# Lecture Notes: Reading a Nanobody Interface One Swap at a Time

The target is a putative endonuclease from Paraperlucidibaca.

Target sequence: MAVWSVYLLLCHGQRIYTGVSTDVARRVAQHERGTGAKFTRAHTPIALLGTTTCASRGEALRLEHRIKQLSPDAKRALALSWQSGLAPESPSDTPHKHAPPAP

Starting nanobody: DVQLVESGGGLVQAGGSLRLSCAASGFTFSKYQMYWGRQAPGKGREWVSGINSRGNRTAYASSVKGRFTISRDNAKNTLYLQMNNLKPEDTALYYCVKLPGVRELLSLDRGPFEYWGQGTQVTVSS

Predicted starting complex, target first:
Amino acid sequence: MAVWSVYLLLCHGQRIYTGVSTDVARRVAQHERGTGAKFTRAHTPIALLGTTTCASRGEALRLEHRIKQLSPDAKRALALSWQSGLAPESPSDTPHKHAPPAP
Amino acid sequence: DVQLVESGGGLVQAGGSLRLSCAASGFTFSKYQMYWGRQAPGKGREWVSGINSRGNRTAYASSVKGRFTISRDNAKNTLYLQMNNLKPEDTALYYCVKLPGVRELLSLDRGPFEYWGQGTQVTVSS
């Protein structure tokens, strides 16, 4: 019963990574370990800003593409209307103790 | 037409307070997240604070956290920024921004997805 999600990850230098996953918590852990993506190896993750679920993988990929066209400020604010990691089982329950501060 | 009109800026002494407003029209304000940005002379744009459509989730840049409070009144179609303990480095043109929803992002052929107001000037003297 995989649910495709788009997520926004705050990274070093106020940069925002947009990604798609069926298991955002696991994917964020990969980013934090440096095994996730070139972007997040170059710009260390700080915090999961939010996630939003999609009806299909195709919808998630389309949404990801459109979100990547937004300014970093717009991406940051967009996550405020999404499911944050405040839910007990979500990745945003993870403390941000290991992320470096934004520059 | 989407229209965002900022007001409440001005000249204020360091340590003082101002309350900015952003009057919104041309869209269903309560459905959209909003944010405040600012641009100091000779500097790039800086994200200041954002708020979700319901007003129950907010975020702040580290430089303003604890001093600024974003809020909205969906009945009055107005976004606010309460600025306390102002510092000279807060001097900037402050503007509000409307962001698209998920359905707009999925359904629109192209932008603009973001709409900006013209801004209101805040000048903090030492």
């Amino acid at each position: 019963m995989a649910v495709w999600s788009v997520y926004l990850l705050l990274c070093h230098g106020q940069r925002i990574y947009t990604g798609v996953s069926t298991d955002v918590a696991r994917r964020v852990a990969q980013h934090e370990r440096g095994t996730g993506a070139k972007f997040t190896r170059a710009h260390t993750p700080i915090a999961l800003l939010g996630t939003t679920t999609c009806a299909s993988r195709g919808e998630a990929l389309r949404l990801e593409h459109r979100i990547k066209q937004l300014s970093p400020d717009a991406k940051r604010a967009l996550a405020l209307s999404w499911q944050s990691g405040l839910a007990p089982e979500s990745p945003s329950d993870t403390p941000h103790k290991h992320a470096p501060p934004a520059p | 037409d989407v229209q965002l009109v900022e007001s409440g800026g001005g000249l204020v002494q360091a340590g003082g307070s101002l309350r900015l407003s952003c009057a919104a029209s041309g869209f269903t304000f309560s459905k959209y997240q909003m944010y405040w940005g600012r641009q100091a002379p000779g500097k790039g744009r800086e994200w200041v604070s954002g708020i979700n459509s319901r007003g129950n989730r907010t975020a702040y840049a580290s430089s303003v956290k604890g001093r600024f409070t974003i809020s909205r009144d969906n009945a009055k179609n107005t976004l606010y920024l309460q600025m306390n303990n102002l510092k000279p480095e807060d001097t900037a043109l402050y503007y509000c921004v409307k962001l698209p929803g998920v359905r707009e992002l999925l359904s629109l052929d192209r932008g603009p997805f973001e709409y900006w107001g013209q801004g209101t000037q805040v000048t903090v003297s030492s």

Residues are numbered sequentially along each chain as shown. Every structure and every binding outcome below was computed, not measured, so each is a prediction that awaits experiment.

## Thr58Ile/Leu105Gln/Phe113Pro/Glu114Asp

The first variant was built on the starting design, which served as the template, the best design so far. Thr58, in CDR2, only grazed the target's Leu80. The other three positions lie in CDR3. Leu105 packed against the target's Leu63, Arg66 and Leu70, and Phe113 also lay on Leu70. Glu114 packed on Leu70 and Ala74, and its side chain hydrogen-bonded to both the backbone and the side chain of Ser71.

The variant was predicted to bind more weakly, and the template stayed as it was. The model gave no trustworthy placement for the new residues. Putting polar glutamine where leucine had met a largely greasy patch may have contributed, but four swaps came together and the blame cannot be divided.

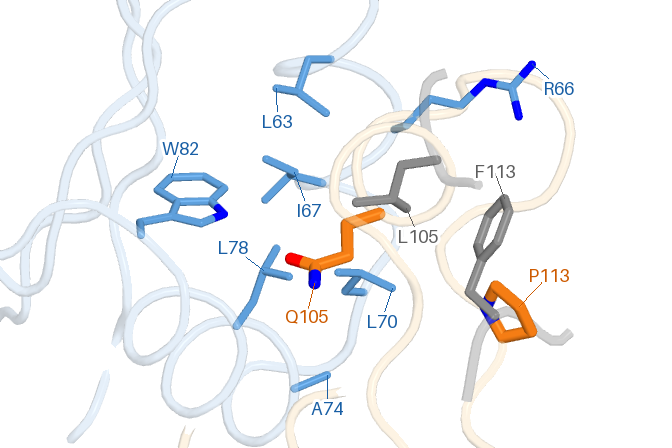
Leu105Gln and Phe113Pro laid onto the earlier design's pose, with the old side chains in gray, the new ones in orange and target residues including Leu63, Arg66 and Leu70 in blue. Throughout, dashed lines are the polar contacts of just the one model drawn; the text goes by what most predictions agree on, which may be fewer bonds.

## Tyr35Leu/Gly50Asp/Leu106Phe/Phe113Leu

Tyr35, in CDR1, packed on the target's Asp73, Ala74 and Ala77. Gly50, in CDR2, came just within reach of Leu80. In CDR3, Leu106 lay against Glu59, Arg62 and Leu63 of the target, while Phe113 covered Leu70.

This variant underperformed the template in silico and was set aside. Its contacts could not be modelled with confidence. Two aromatic rings were lost, at 35 and 113, which may have cost packing surface, though the combination hides each swap's share.

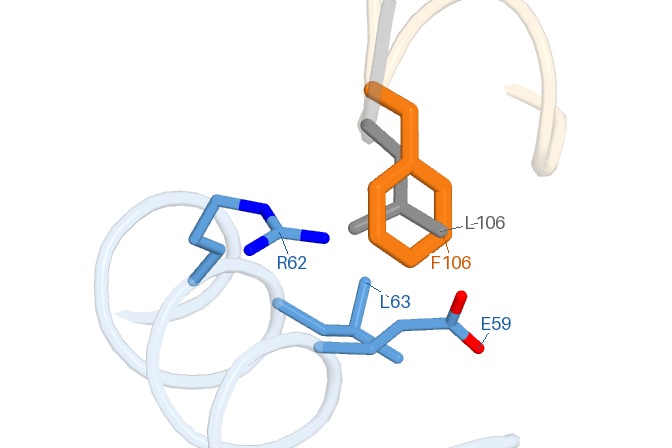
Leu106Phe laid onto the earlier design's pose, with the target's Glu59, Arg62 and Leu63.

## Pro100Ala

Pro100 sits in CDR3, where it made only marginal contact with the target's Leu70 and Leu78. This swap was made alone.

The modelled interface improved, so Pro100Ala was carried into the template. Ala100 itself did little, keeping a faint touch on Leu78. The change showed up next door: the binding pose shifted, and the binder's Leu99 and Leu105 both came to pack on Leu78, while Arg57 lost its packing on Ser84. A plausible reading is that removing proline's rigid ring let the loop settle more closely against the target.

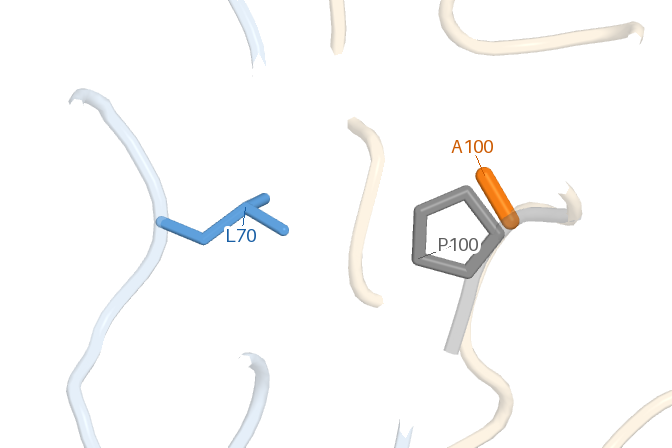
Pro100Ala in CDR3, with the target's Leu70.

## Asp109Ser

Asp109, also in CDR3, reached the target through its backbone, which hydrogen-bonded to Arg66. The swap exchanged an acidic side chain for a small, neutral one.

The variant was predicted to bind about as well as the template, which was kept. Ser109 no longer made the hydrogen bond and merely brushed Arg66. That the loss went unpunished suggests that neither this bond nor the acid's charge mattered much here.

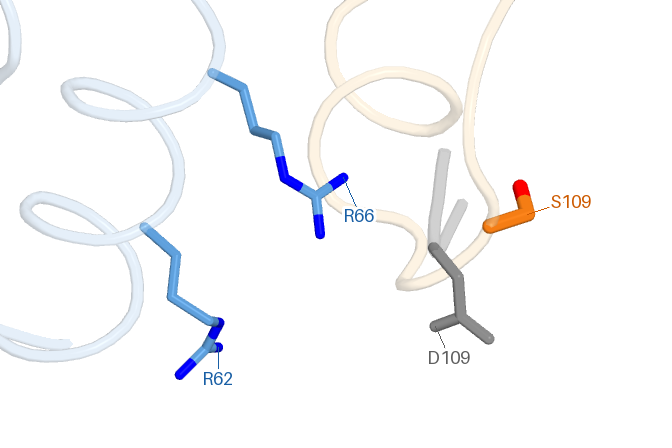
Asp109Ser, with the target's Arg62 and Arg66.

## Leu105Phe

In the template, Leu105 packed on the target's Leu63, Leu70 and Leu78, and its backbone hydrogen-bonded to Arg66. The swap kept the position greasy but replaced a branched side chain with a larger aromatic one.

The modelled interaction became much weaker, and the template was unchanged. No dependable pose emerged for Phe105. Since phenylalanine is also hydrophobic, the likelier problem is size: the space that holds leucine may not accommodate a ring.

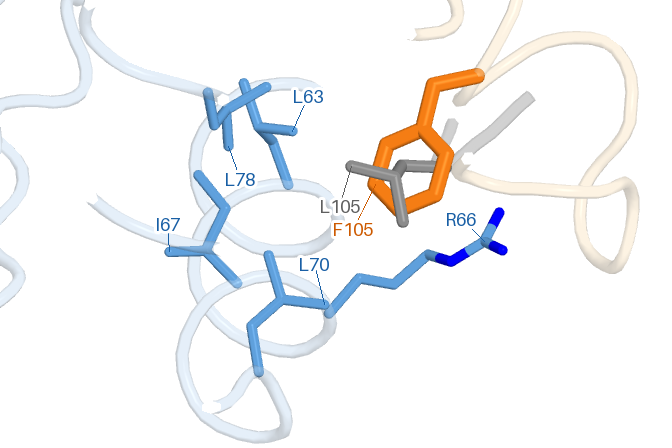
Leu105Phe, with the target's Leu63, Arg66, Ile67, Leu70 and Leu78.

## Val102Pro

Val102, in CDR3, packed on the target's Leu63 and Trp82. Proline is similar in size but ties its side chain back to the backbone.

The swap was predicted to weaken binding, so valine stayed in the template. The contacts of Pro102 could not be assigned reliably. Proline's restricted backbone may have disturbed the loop shape that presents this residue to the target.

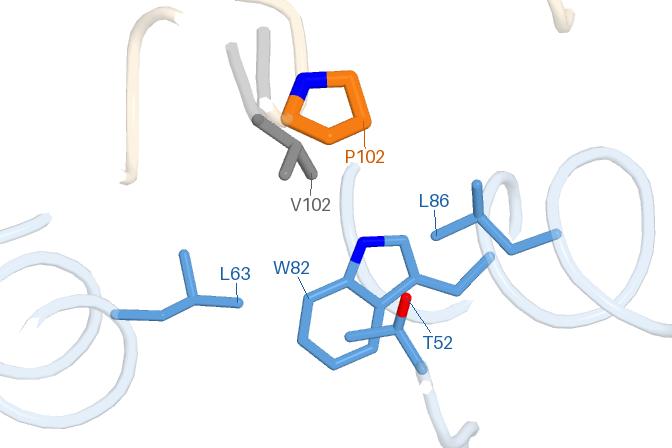
Val102Pro, with the target's Thr52, Leu63, Trp82 and Leu86.

## Gly50Ala/Ala100Pro/Leu106Phe/Phe113Asp

This variant returned position 100 to the proline of the starting design and added three other swaps. Gly50 and Ala100 made only slight contact, with the target's Leu80 and Leu78 respectively. Leu106 packed on Glu59, Arg62 and Leu63, and Phe113 on Arg66 and Leu70.

It fell far behind the template in silico and was dropped. The model could not settle the altered residues. Aspartate at 113 would place a charge beside the target's Leu70, an unfavorable match, but the separate effects remain tangled.

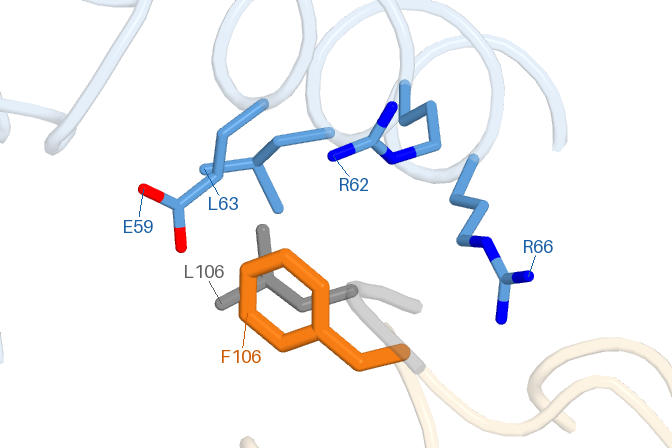
Leu106Phe, with the target's Glu59, Arg62, Leu63 and Arg66.

## Ala59Gly/Val102Thr/Arg103Leu/Leu105Asn

Ala59, in CDR2, packed on the target's Leu80. In CDR3, Val102 covered Leu63 and Trp82, Arg103 passed close to Glu59, and Leu105 packed on Leu63, Leu70 and Leu78 while its backbone bonded to Arg66.

The modelled interface deteriorated badly, and none of these swaps was kept. No firm contacts could be read for the new residues. Three of the four swaps trimmed or polarized side chains that had packed on hydrophobic target residues, which may explain the drop as a group, not individually.

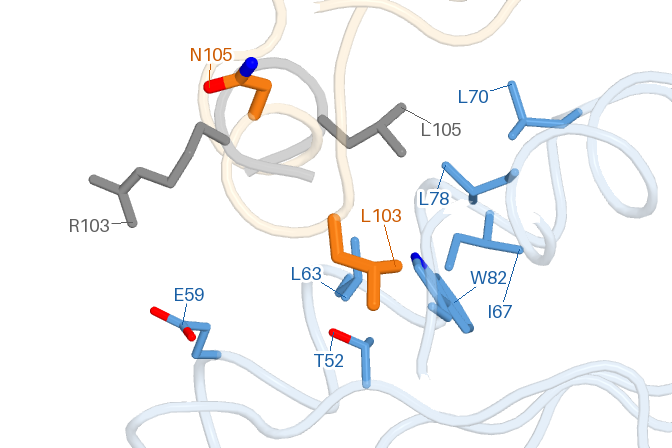
Leu105Asn and Arg103Leu laid onto the earlier design's pose, with target residues including Glu59, Leu63, Leu70 and Leu78.

## Gln33Ile

Gln33, in CDR1, hydrogen-bonded through its side chain to the target's Ser81. Isoleucine cannot make that bond but offers a greasy surface.

The prediction was essentially level with the template, which kept its glutamine. Ile33 packed on Ala77, Leu78 and Ser81. Elsewhere, the binder's Ala59 lost its packing on Leu80 and Val102 its packing on Trp82. The new hydrophobic contact probably offset the losses, making this position look tolerant.

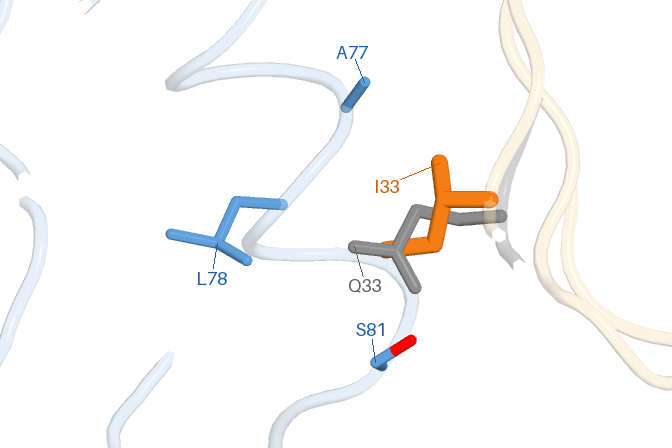
Gln33Ile, with the target's Ala77, Leu78 and Ser81.

## Leu105Trp/Leu106Asp/Leu108Glu/Phe113Asp

All four swaps fell in CDR3. Leu105 packed on the target's Leu63, Leu70 and Leu78, with a backbone bond to Arg66. Leu106 packed on Glu59, Arg62 and Leu63; Leu108 offered another backbone bond to Arg66; Phe113 lay on Arg66 and Leu70.

The variant was predicted to bind far more weakly, leaving the template untouched. The new residues had no credible modelled placement. Three acidic side chains replaced hydrophobic ones, a poor exchange wherever leucines had been covered, though no single swap can be held responsible.

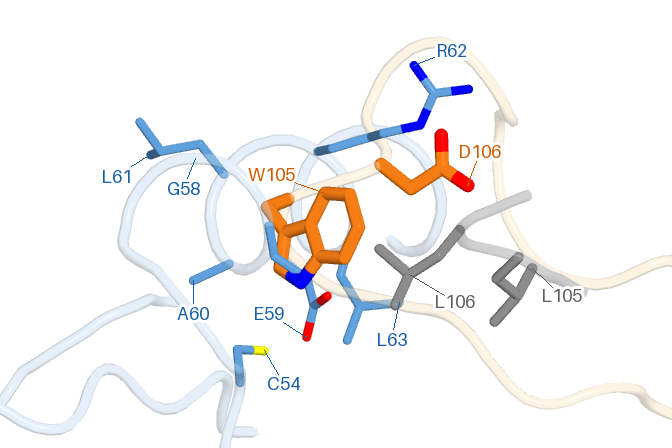
Leu105Trp and Leu106Asp laid onto the earlier design's pose, with target residues including Glu59, Arg62 and Leu63.

## Tyr35Ile

Tyr35 still packed on the target's Asp73, Ala74 and Ala77. Here it was swapped alone, for a hydrophobic residue without a ring.

The variant underperformed in silico, and tyrosine remained. Ile35 could not be placed with confidence. Because isoleucine keeps the greasy character, the loss probably reflects what only tyrosine supplies: a broad aromatic face and a polar hydroxyl.

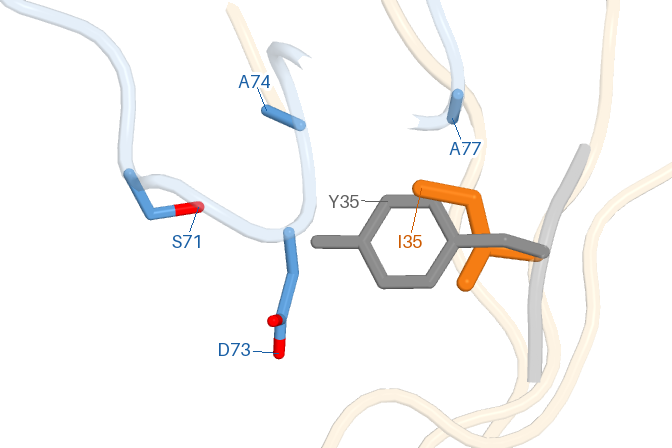
Tyr35Ile laid onto the earlier design's pose, with the target's Ser71, Asp73, Ala74 and Ala77.

## Tyr35Thr/Ile51Tyr/Val102Ile/Leu108Arg

Tyr35 contributed the same packing as before, and Val102 packed on the target's Leu63 and Trp82. Ile51, in CDR2, lay at the fringe near Leu80. Leu108 supplied its backbone bond to Arg66.

Binding was predicted to weaken, and the template did not change. The model left the new contacts unresolved. Losing Tyr35's ring is one likely contributor, and Arg108 would bring a positive charge near the target's own Arg66, but the swaps were not separated.

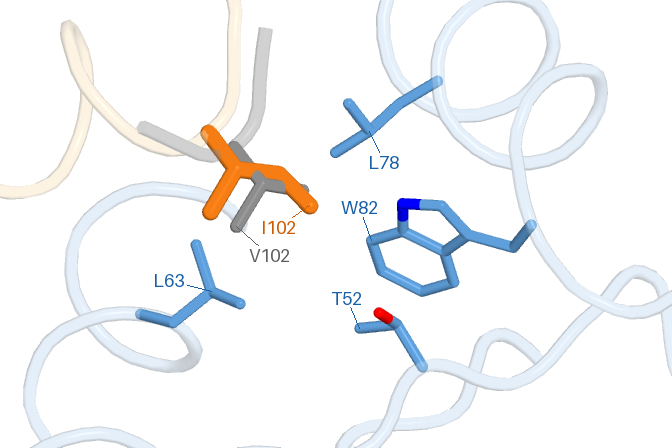
Val102Ile, with the target's Thr52, Leu63, Leu78 and Trp82.

## Leu99Val

Leu99, in CDR3, packed on the target's Ala74, Ala77 and Leu78. Valine is hydrophobic too, but one carbon shorter.

The variant outperformed the template in silico by a wide margin, and Leu99Val joined Pro100Ala in the new template. Val99 packed on Ala74 alone, while the binder's Gln33 gained packing on Ala77. The smaller side chain may simply fit better at this spot, but the listed contacts do not account for so large a gain.

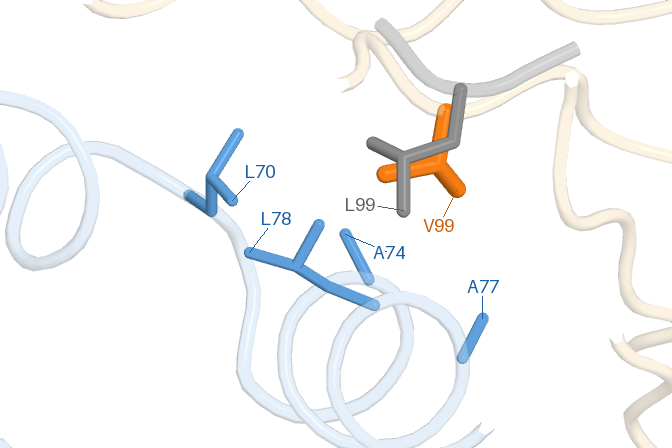
Leu99Val, with the target's Leu70, Ala74, Ala77 and Leu78.

## Arg57Tyr

Arg57, in CDR2, used its side chain to hydrogen-bond to the backbone of the target's Leu80 and Trp82, and it packed on Leu80 and Ser84.

The modelled interaction got weaker, so arginine was retained. The pose shifted, and Tyr57 packed on Leu80, Gln83 and Lys97, with a hydrogen bond to Gln83. New contacts therefore did form, but they apparently failed to repay the two lost bonds to the target's backbone.

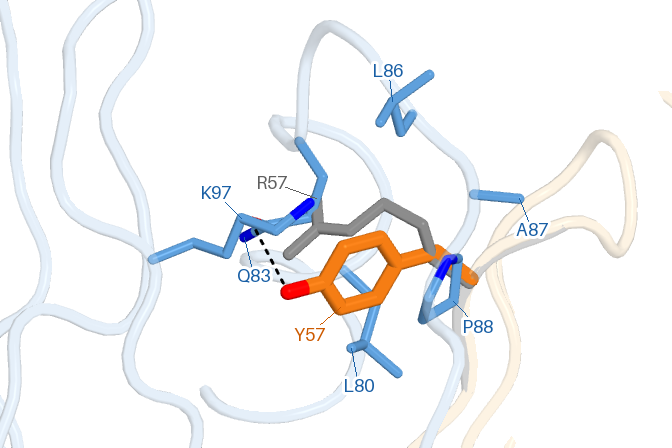
Arg57Tyr, with the old binder laid onto the new pose and target residues including Leu80, Gln83 and Lys97.

## Leu106Trp

Leu106 packed on the target's Glu59, Arg62 and Leu63. Tryptophan, the largest natural side chain, replaced it in this single swap.

The variant was predicted to bind far more weakly, and leucine stayed. No reliable pose was found for Trp106. Its bulk is the simplest explanation, since the hydrophobic character was largely preserved.

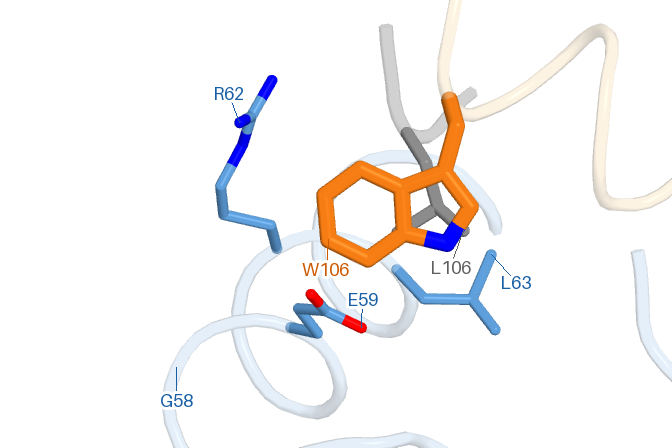
Leu106Trp, with the target's Gly58, Glu59, Arg62 and Leu63.

## Gln33Phe/Tyr35Ala/Ile51Trp/Glu114Ile

Gln33 packed on the target's Ala77 and Leu78 and hydrogen-bonded to Ser81. Tyr35 packed on Asp73, Ala74 and Ala77, and Ile51 skirted Leu80. Glu114 packed on Ala74 and held Ser71 by hydrogen bonds to its backbone and side chain.

The modelled interface deteriorated sharply, and the template stood. This time the contacts could be read. Phe33 packed on Leu80 and Ser81, Ile114 kept only Ala74, and neither Ala35 nor Trp51 held the target steadily. As the pose shifted, Val99 gained packing on Ala77 and Leu78, but Trp47, Asn52 and Arg57 each lost a contact. The missing Tyr35 packing and Glu114 bonds probably mattered, in proportions that cannot be told.

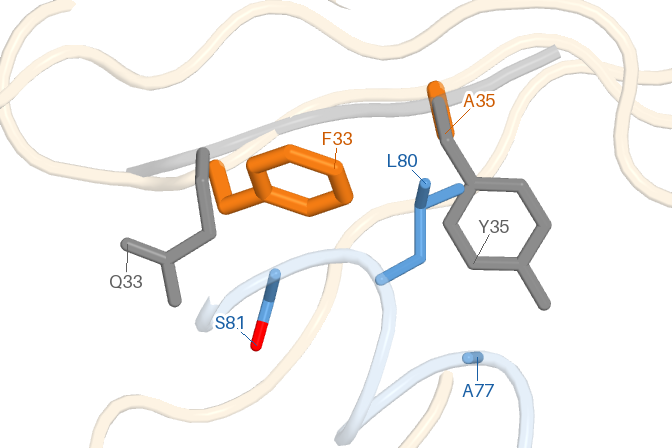
Gln33Phe and Tyr35Ala, with the old binder laid onto the new pose and the target's Ala77, Leu80 and Ser81.

## Asn56Asp

Asn56, in CDR2, had no lasting contact with the target. The swap introduced a negative charge at nearly constant size.

The predicted binding was practically unchanged, and the template kept asparagine. Asp56 also stayed clear of the target, which fits the flat result.

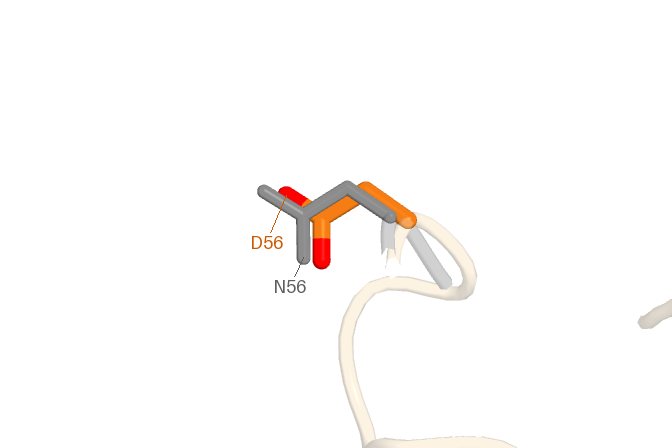
Asn56Asp in CDR2, with no target residue close enough to be drawn.

## Arg54Ser

Arg54, nearby in CDR2, likewise lacked a stable contact with the target. Serine removed both its length and its positive charge.

In silico the variant matched the template, which was left alone. Ser54 made no steady contact either, so the side chain at this position appears to matter little to the modelled interface.

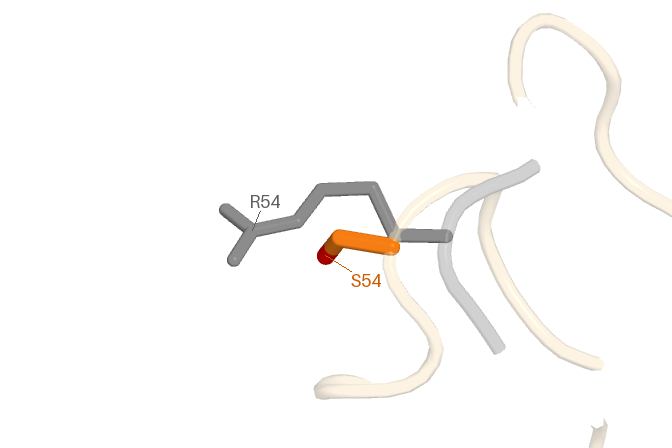
Arg54Ser in CDR2, with no target residue close enough to be drawn.

## Gln33Val/Ser53Pro/Asn56Asp/Arg57Asn

Gln33 packed on the target's Ala77 and Leu78 and hydrogen-bonded to Ser81. Ser53, in CDR2, barely met Ser81, and Asn56 met nothing consistently. Arg57 bonded to the backbone of Leu80 and Trp82 and packed on Leu80 and Ser84.

The variant was predicted to bind more tightly, and all four swaps entered the template. Val33 packed on Ala77, Leu78 and Ser81; Pro53 gained packing on Ser81; Asp56 remained out of contact. Asn57 kept the bond to Leu80's backbone but lost the rest. More hydrophobic surface at 33 and 53 may have helped, yet the gain belongs to the group, because Ser53Pro and Arg57Asn were never tried alone.

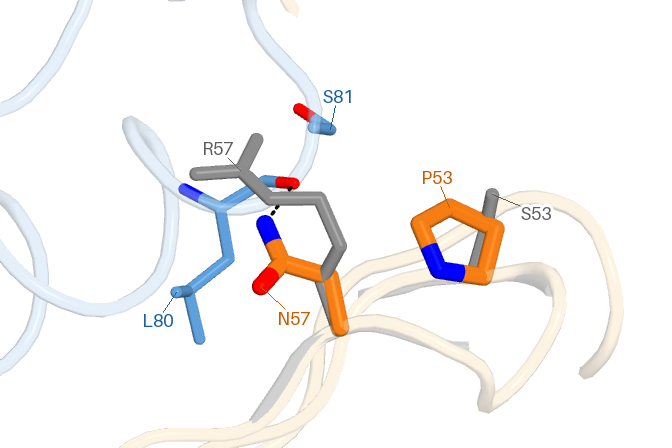
Arg57Asn and Ser53Pro, with the old binder laid onto the new pose and the target's Leu80 and Ser81.

## The Best Design

That last variant was the overall best, and it was predicted to bind far more tightly than the start. It carried six swaps: Gln33Val, Ser53Pro, Asn56Asp, Arg57Asn, Leu99Val and Pro100Ala. Confidence in its modelled interface was only moderate.

Final sequence: DVQLVESGGGLVQAGGSLRLSCAASGFTFSKYVMYWGRQAPGKGREWVSGINPRGDNTAYASSVKGRFTISRDNAKNTLYLQMNNLKPEDTALYYCVKVAGVRELLSLDRGPFEYWGQGTQVTVSS

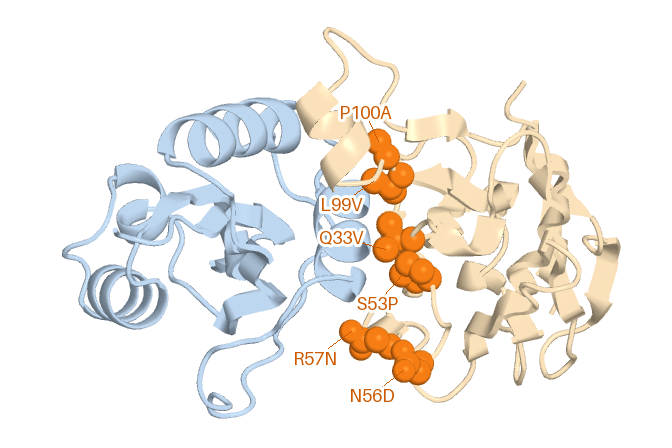
The whole final complex, with the target in pale blue, the binder in pale orange and the side chains that differ from the start as orange spheres.

## What This Target Wants from a Binder

The predictions favor a hydrophobic CDR3 of carefully limited size, laid against the target's Leu63, Leu70, Ala74 and Leu78. Leucine is preferred at 105 and 106. Phenylalanine at 105 and tryptophan at 106 each failed alone, and every other replacement at these positions appeared only in losing combinations. At 102, valine is the safe choice: proline weakened the prediction alone, while threonine and isoleucine lost in company. Valine at 99 and alanine at 100 were each favored over the original residue in single swaps.

Tyrosine belongs at 35, beside the target's Asp73, Ala74 and Ala77. Isoleucine was worse alone, and leucine, threonine and alanine all sat in losing groups. Phe113 and Glu114 also look worth keeping, the first for its packing on Arg66 and Leu70, the second for its bonds to Ser71. The evidence there is softer, since neither was ever changed alone.

Position 57 favors a side chain that can hydrogen-bond to the backbone of the target's Leu80. Arginine and asparagine both did so, whereas tyrosine lost that bond and weakened the prediction. Position 33 is more forgiving: isoleucine matched glutamine, and valine was part of the best design, although phenylalanine appeared in a poor combination. Proline at 53 is promising but unproven by itself.

The swaps tested alone at 54, 56 and 109 changed little, so those positions may offer room for adjusting other properties. What the predictions advise against is oversized rings at 105 and 106, loss of the ring at 35, and, more tentatively, polar or acidic side chains where CDR3 covers the target's leucines.